Side-chain requirements of a minibinder against nitrile hydratase subunit beta

The target, from nitrile hydratase subunit beta, has the sequence: MNTKPSQAWEHVQLAAKLADLKEEHYRTVLTLSAMLELFIEKGILSREELENKAEALDAQLESLISASLRPMG

The starting design, an 81-residue minibinder, has the sequence: SNLSKLLFLFLLRTLVKVAEAVESGKSADEALEEVDRAIEEGKERAKHLFEDDPLMREIANELIDDQRTDIKATVRRIYAS

The two are predicted to dock like this:
Amino acid sequence: MNTKPSQAWEHVQLAAKLADLKEEHYRTVLTLSAMLELFIEKGILSREELENKAEALDAQLESLISASLRPMG
Amino acid sequence: SNLSKLLFLFLLRTLVKVAEAVESGKSADEALEEVDRAIEEGKERAKHLFEDDPLMREIANELIDDQRTDIKATVRRIYAS
């Protein structure tokens, strides 16, 4: 595969940004998981409220997808 | 970015489903199954979000699979305590 030096540099930059994203995401997972474990231990969560939050998050995910497929701008 | 938004919202939603399973008195196996179900739903959403970008879809799927592993470890810790 023939790659010009500027394209090789762009690929290195993309790979570096992906690695940074993976590390940032991993740290986010650890932090939120620790907070979840603490909340469960303290007994402050209710099943009904969690069901409602899951539905709200599903709506946000659908909104993200809809906005990406059919931009209104 | 849309990738970052997808990953964050999906992570949050998945952790909420785990909490819901725990608070509902579900077994460890049932909670792990909820994680697998949520992961497959996340991959389906990534498929739609990145319909015209196969590379980004593959990256999203890889990161969602990484979440599966970490969240299952969290589920096991919750049920072991």
């Amino acid at each position: 595969m023939n790659t010009k030096p500027s394209q090789a540099w762009e690929h290195v930059q993309l790979a570096a940004k992906l690695a940074d994203l993976k590390e940032e995401h991993y740290r986010t997972v650890l932090t939120l998981s620790a907070m979840l474990e603490l909340f469960i231990e303290k007994g402050i969560l209710s099943r009904e409220e969690l069901e409602n939050k899951a539905e709200a998050l599903d709506a946000q995910l659908e909104s993200l997808i809809s906005a990406s497929l059919r931009p209104m701008g | 970015s849309n990738l970052s938004k997808l990953l964050f919202l999906f992570l949050l939603r998945t952790l909420v489903k785990v909490a819901e399973a725990v608070e509902s008195g579900k077994s460890a196996d049932e909670a792990l199954e909820e994680v697998d179900r949520a992961i497959e739903e996340g991959k389906e959403r990534a498929k739609h979000l990145f319909e015209d970008d196969p590379l980004m879809r593959e990256i999203a799927n890889e990161l969602i699979d990484d979440q599966r592993t970490d969240i299952k470890a969290t589920v096991r810790r919750i049920y072991a305590s």

The site is a long, mostly helical surface on which aliphatic side chains are interspersed with charged ones. Helix 1 of the binder follows target residues including Leu32, Ile40, Leu50, Leu57 and Leu61. Helix 2 meets target Leu64 and Ile65 and the acidic pair Asp58 and Glu62, while helix 3 runs along the target from Leu18 to Ile40. All structures and binding effects described here are computed, not measured. Each candidate is made from, and compared with, the best design so far, called the parent. Mutations always refer to the binder.

The first candidate, Val22Asn, has a far lower predicted affinity than the starting design. Val22, on binder helix 1, rests against target Ile40, whereas the asparagine variant cannot be placed reliably on the target. A polar amide is probably a poor partner for isoleucine, which offers no hydrogen bonds to replace those with water.

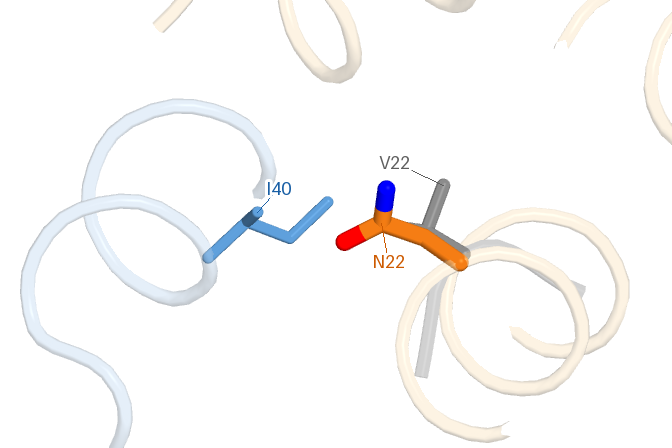
Val22Asn laid onto the parent's pose near target Ile40, with the old side chain in gray, the new one in orange and the target residue in blue. In every panel, a dashed line is a polar contact in that particular model; the text goes by what most predictions agree on, which may be fewer bonds.

With Lys17Ser, also on helix 1, predicted affinity decreases sharply. The lysine only grazes target Ala54, and the variant has no dependable binding geometry. So marginal a contact does not explain the loss, although serine's weaker preference for helices may contribute.

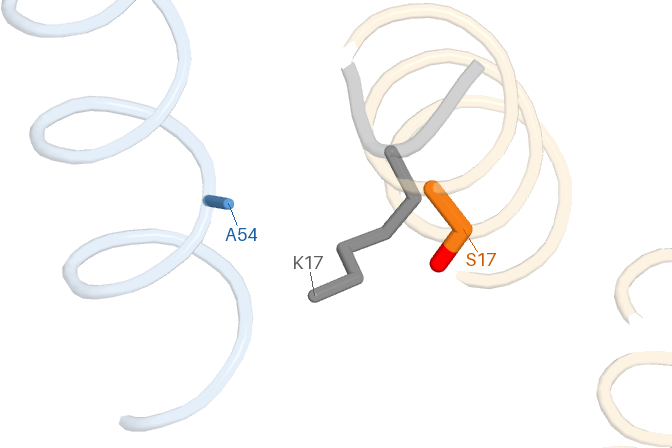
Lys17Ser beside target Ala54.

The helix 1 pair Leu12Ala/Ala19Phe is far inferior by the score. In the parent, Leu12 lies against target Leu32 and Leu57, and Ala19 against target Leu50; how the variant sits is uncertain. Alanine may leave a hydrophobic gap and phenylalanine may crowd its neighbours, but the two effects cannot be separated.

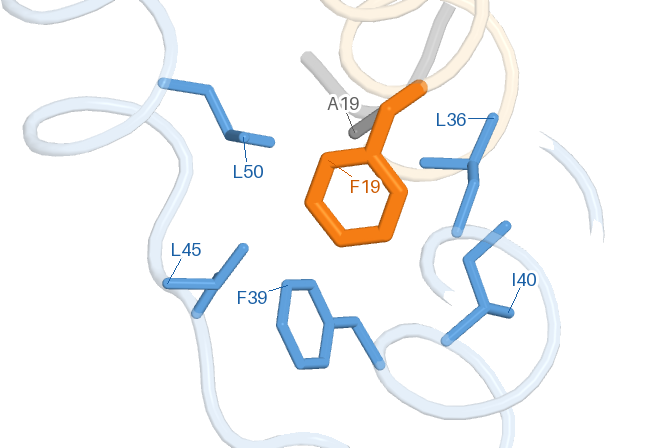
Ala19Phe among target Leu36, Phe39, Ile40, Leu45 and Leu50.

On helix 2, Leu49Phe gives a much lower predicted affinity. The ring keeps the leucine's contacts with target Leu64 and Ile65 and also reaches Ser68, while binder Phe8 picks up target Leu32. These added contacts do not account for the result. One possibility is that a rigid, flat ring fits this aliphatic patch less comfortably than leucine.

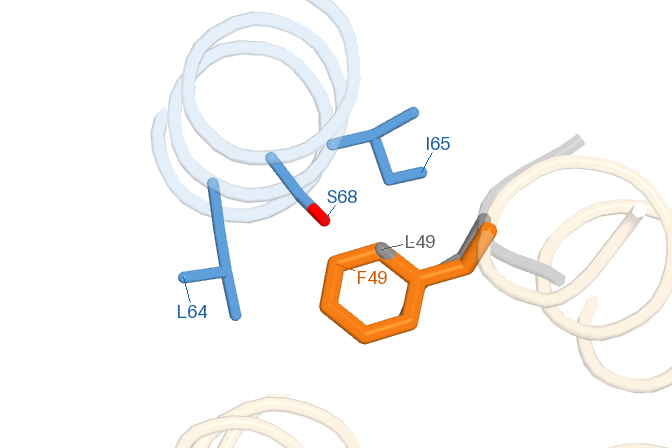
Leu49Phe with target Leu64, Ile65 and Ser68.

At the neighbouring position, His48Arg increases predicted affinity. Histidine only brushes target Ile65 and Leu69, whereas arginine lies along Ile65 and forms a salt bridge with target Glu62. Its long stem and positive tip seem well matched to a hydrophobic residue with an acid beside it. This candidate becomes the parent.

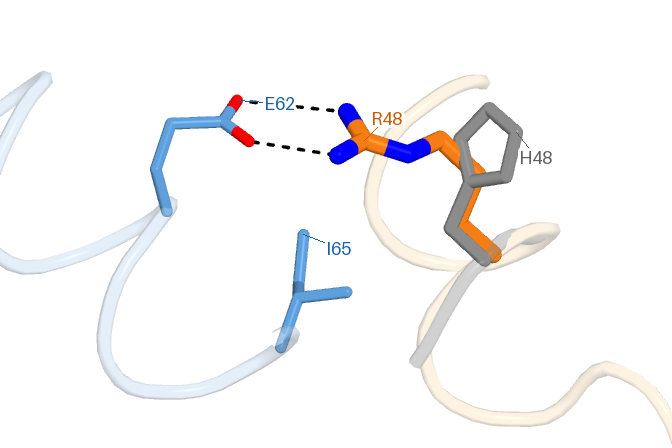
His48Arg with target Glu62 and Ile65.

For Lys5Val, near the start of helix 1, predicted affinity is far lower. Both side chains touch target Leu64, and the variant adds a hydrogen bond from binder Asn2 to target Ser68, so the contacts offer no clear cause. Valine is shorter, uncharged and less suited to a helix, any of which could matter.

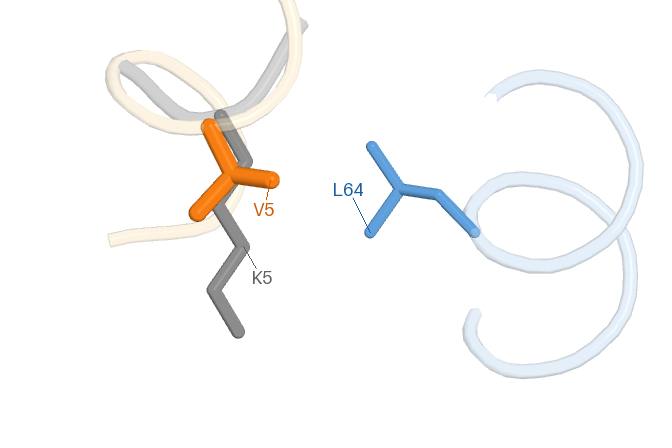
Lys5Val beside target Leu64.

Leu9Val, one turn along helix 1, brings a large decrease in predicted affinity. The leucine sits against target Gln60 and Leu61, and with valine the modelled complex is unreliable. A shorter side chain that branches next to the backbone plausibly fails to span the distance to those residues.

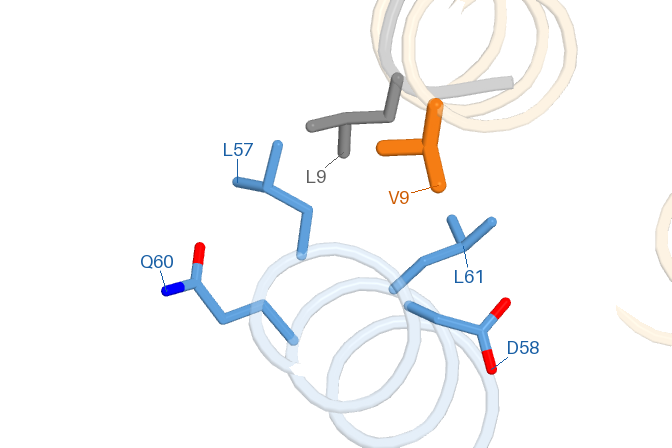
Leu9Val with target Leu57, Asp58, Gln60 and Leu61.

At the same position, Leu9Ala is far inferior to the parent by the score. Only a methyl group remains where leucine meets target Gln60 and Leu61, and no convincing bound arrangement emerges. Since alanine favors helices, the two results at position 9 point more to lost hydrophobic reach than to a disturbed backbone.

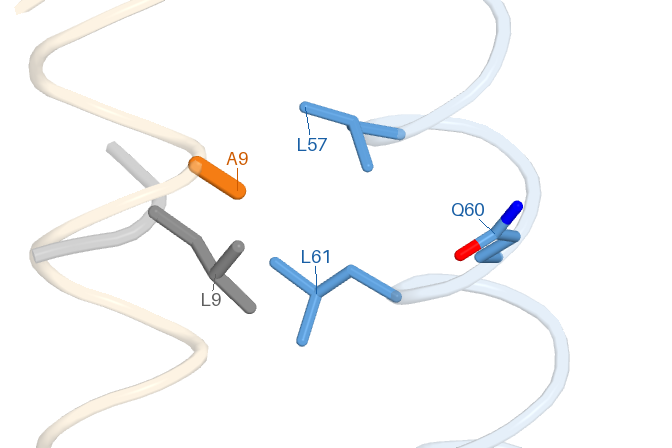
Leu9Ala with target Leu57, Gln60 and Leu61.

Thr74Ala, on helix 3, leaves predicted affinity about unchanged. Threonine hydrogen-bonds to target Ser33 and touches Glu37, while alanine scarcely reaches either. Elsewhere, binder Arg77 gains a hydrogen bond to Ser33 and binder Ala19 gains contact with target Leu36, which may compensate. The parent keeps Thr74.

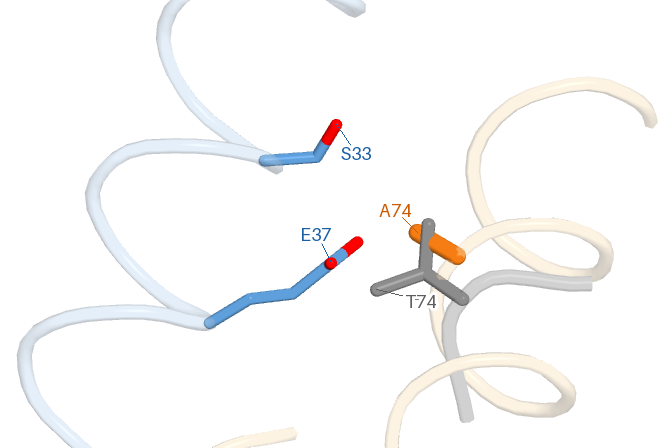
Thr74Ala near target Ser33 and Glu37.

For Glu23Asp, on helix 1, predicted affinity is much lower. Glutamate leans on target Leu45 and Leu50, but aspartate only skims these and the intervening Ser46 and Arg47. Because the charge is conserved, the likely cause is the missing methylene group, which lets glutamate reach the leucines.

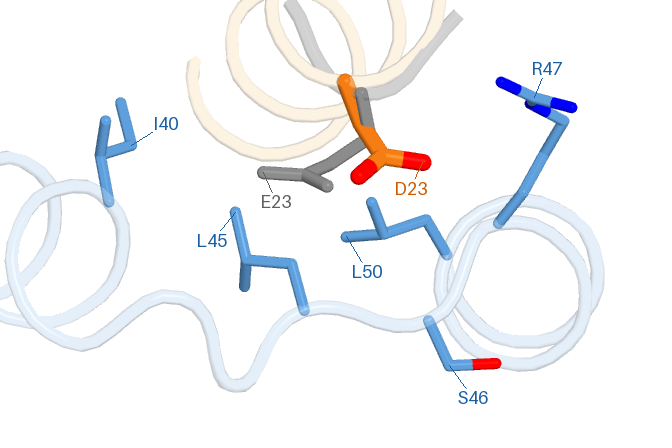
Glu23Asp with target Ile40, Leu45, Ser46, Arg47 and Leu50.

The candidate Lys5Arg is comparable to the parent by the score. Arginine contacts target Leu64 just as lysine does. Taken with the valine result, this suggests that the position suits a long, flexible, positive side chain, without showing whether length or charge matters more. Lys5 is retained.

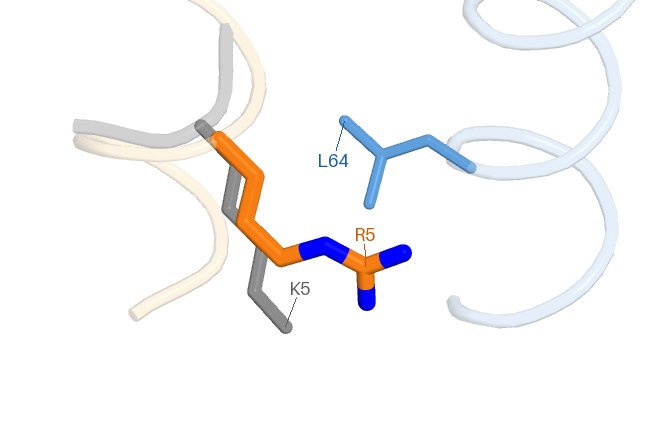
Lys5Arg beside target Leu64.

Leu49Lys decreases predicted affinity greatly. In the current parent this helix 2 leucine rests on target Ile65, and the variant's placement is unresolved. A charged amine may be costly against that hydrophobic surface. As phenylalanine also fares badly here, leucine's shape appears to matter along with its nonpolar character.

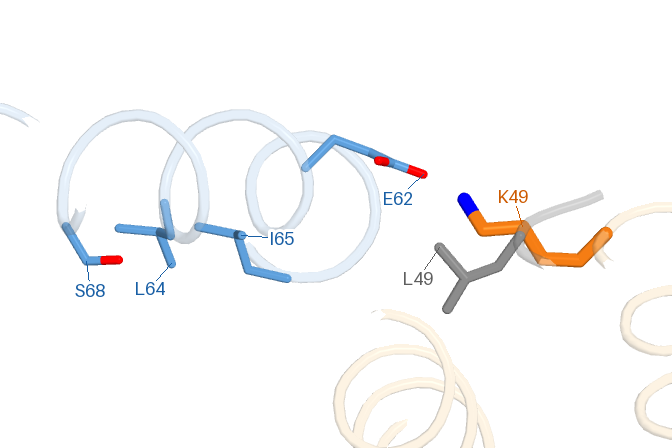
Leu49Lys with target Glu62, Leu64, Ile65 and Ser68.

Val16Ala/Arg48Ala, spanning helices 1 and 2, has a far lower predicted affinity. Binder Val16 nestles among target Leu50, Lys53, Ala54 and Leu57, of which alanine keeps only Ala54. At position 48, the salt bridge to target Glu62 disappears and only glancing contacts with Ile65 and Leu69 remain. Binder Arg13 gains packing against target Asp58, evidently too little to compensate. Either truncation, or both, could drive the loss.

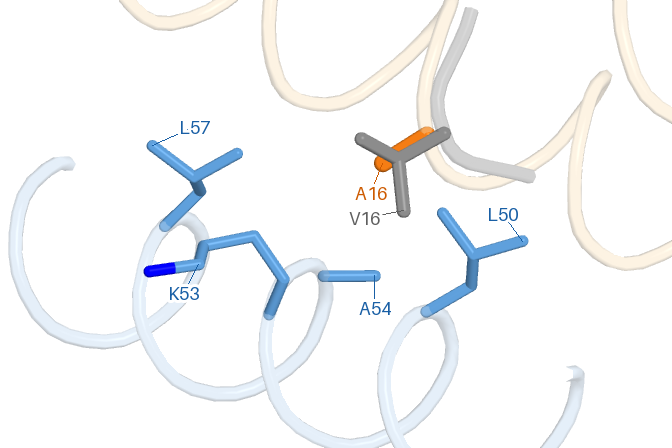
Val16Ala among target Leu50, Lys53, Ala54 and Leu57.

Ser24Ala/Arg48Lys is inferior by the score. On helix 1, alanine settles against target Arg47, which serine hardly reaches. Lysine at position 48 preserves contact with target Ile65 but not the salt bridge to target Glu62. This suggests that positive charge cannot substitute for arginine's reach and geometry, although the lysine is not tested alone.

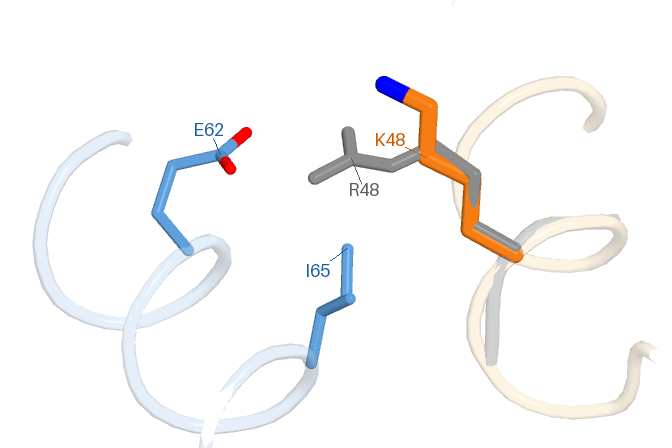
Arg48Lys with target Glu62 and Ile65.

Thr74Phe, on helix 3, gives a far lower predicted affinity. The parent's threonine fits against target Ser33 and Glu37 and hydrogen-bonds to the serine, whereas the variant has no trustworthy position on the target. Since alanine gives up the same hydroxyl at no evident cost, the bulk of the ring is the more likely problem.

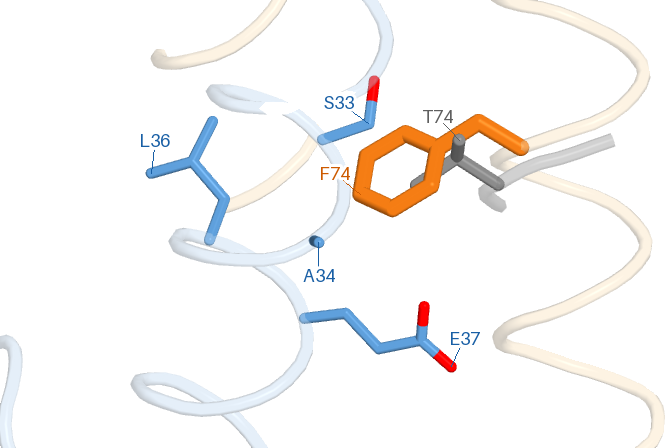
Thr74Phe with target Ser33, Ala34, Leu36 and Glu37.

With Asp70Ile, one turn away on helix 3, predicted affinity is higher. Aspartate contacts only target Val29, whereas isoleucine covers Tyr26, Val29 and Leu30. Binder Leu15 also gains contact with target Ser33, while binder Thr74 loses its hydrogen bond to that serine. The benefit probably comes from replacing a carboxylate, which is costly to strip of water, with hydrocarbon against a largely nonpolar patch. Ile70 joins Arg48 in the parent.

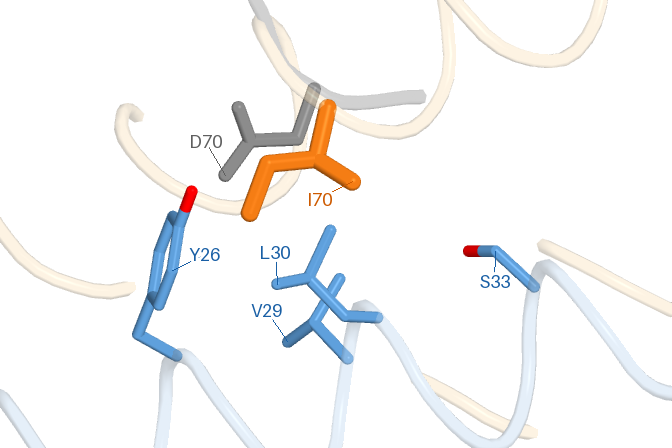
Asp70Ile with target Tyr26, Val29, Leu30 and Ser33.

The helix 1 pair Phe10Val/Glu20Ile is superior by the score. Position 10 only grazes target Leu61 with either side chain. Binder Glu20 lies close to the like charge of target Glu51, while isoleucine keeps that contact without the charge and also meets target Leu50. Nearby, binder Arg13 shifts its packing from target Leu61 to Asp58, and binder Val16 and Glu23 lose touch with target Lys53 and Leu50, respectively. Relief of repulsion is a plausible explanation, but neither mutation is tested alone. Both are carried forward.

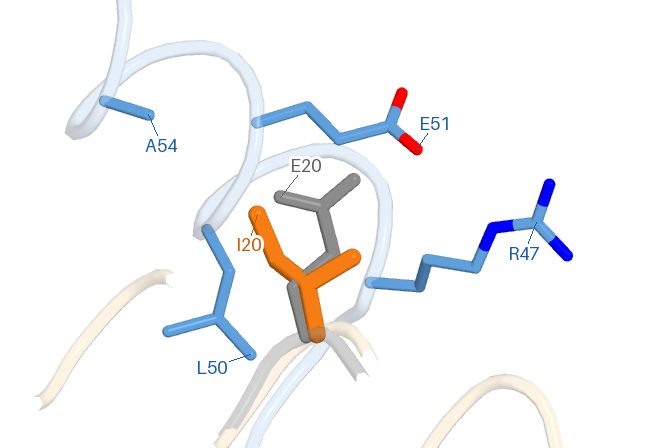
Glu20Ile with target Arg47, Leu50, Glu51 and Ala54.

Ala19Trp, also on helix 1, lowers predicted affinity. Alanine touches only target Leu50, whereas tryptophan adds Leu36, Phe39, Ile40, Ile44 and Leu45. On helix 3, however, binder Gln67 loses its hydrogen bond to target His25, and binder Ile78 parts from target Ile40. The large ring may gain its local contacts by unsettling the fit elsewhere.

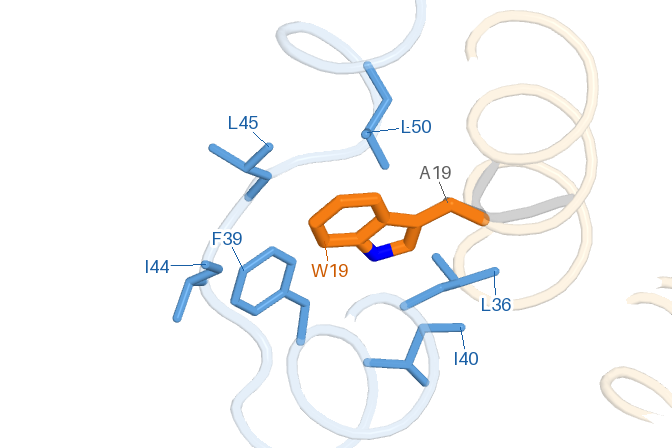
Ala19Trp among target Leu36, Phe39, Ile40, Ile44, Leu45 and Leu50.

With Leu6Phe, predicted affinity stays much the same. This helix 1 leucine hardly reaches target Leu61 and Leu64, and phenylalanine rests on both. At the same time, binder Val18 loses contact with target Leu36, and binder Leu49 with target Leu64, so gains and losses may cancel. The parent keeps Leu6.

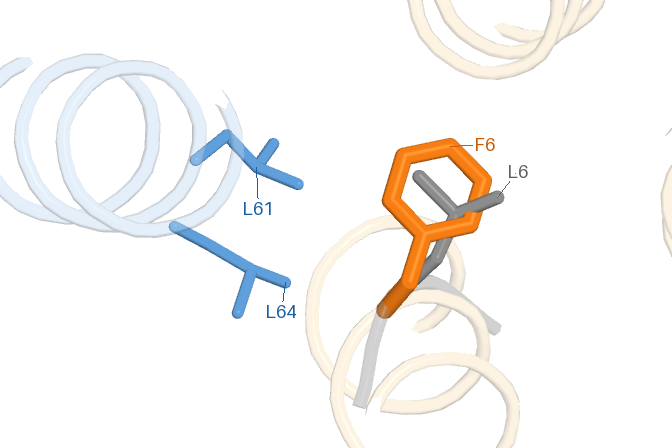
Leu6Phe with target Leu61 and Leu64.

The best design overall is Phe10Val/Glu20Ile/His48Arg/Asp70Ile, which is far superior to the starting design by the score and has a confidently modelled interface. Its sequence is: SNLSKLLFLVLLRTLVKVAIAVESGKSADEALEEVDRAIEEGKERAKRLFEDDPLMREIANELIDDQRTIIKATVRRIYAS

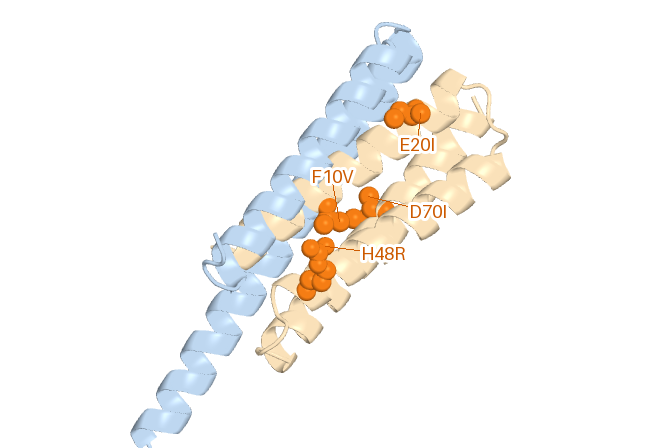
The final complex, with the target in pale blue, the binder in pale orange and the side chains that differ from the start as orange spheres.

The predictions favor a binder that lays a closely fitted aliphatic face along this target. On binder helix 1, that means leucine at position 9 against target Gln60 and Leu61, valine at 22 against target Ile40, and the length of glutamate at 23 for target Leu45. Binder Leu12 and Val16 belong to the same face, although the evidence for them comes from paired mutations. Leucine at 49 suits target Leu64 and Ile65, and isoleucine at 70 suits target Tyr26, Val29 and Leu30.

They also favor charge that complements the target's acids. Binder Arg48 pairs with target Glu62, beside the salt bridges that binder Arg13 and Arg45 make in the same acidic patch, and a nonpolar residue at position 20 appears preferable to an acid facing target Glu51. Position 5 accepts lysine or arginine, and Lys17 is best kept despite its marginal contact. The changes to avoid are shortening the side chains that reach the target's leucines, placing polar or charged groups at 22, 49 or 70, and introducing aromatic rings at 19, 49 or 74. Additional contacts alone do not reliably raise predicted affinity.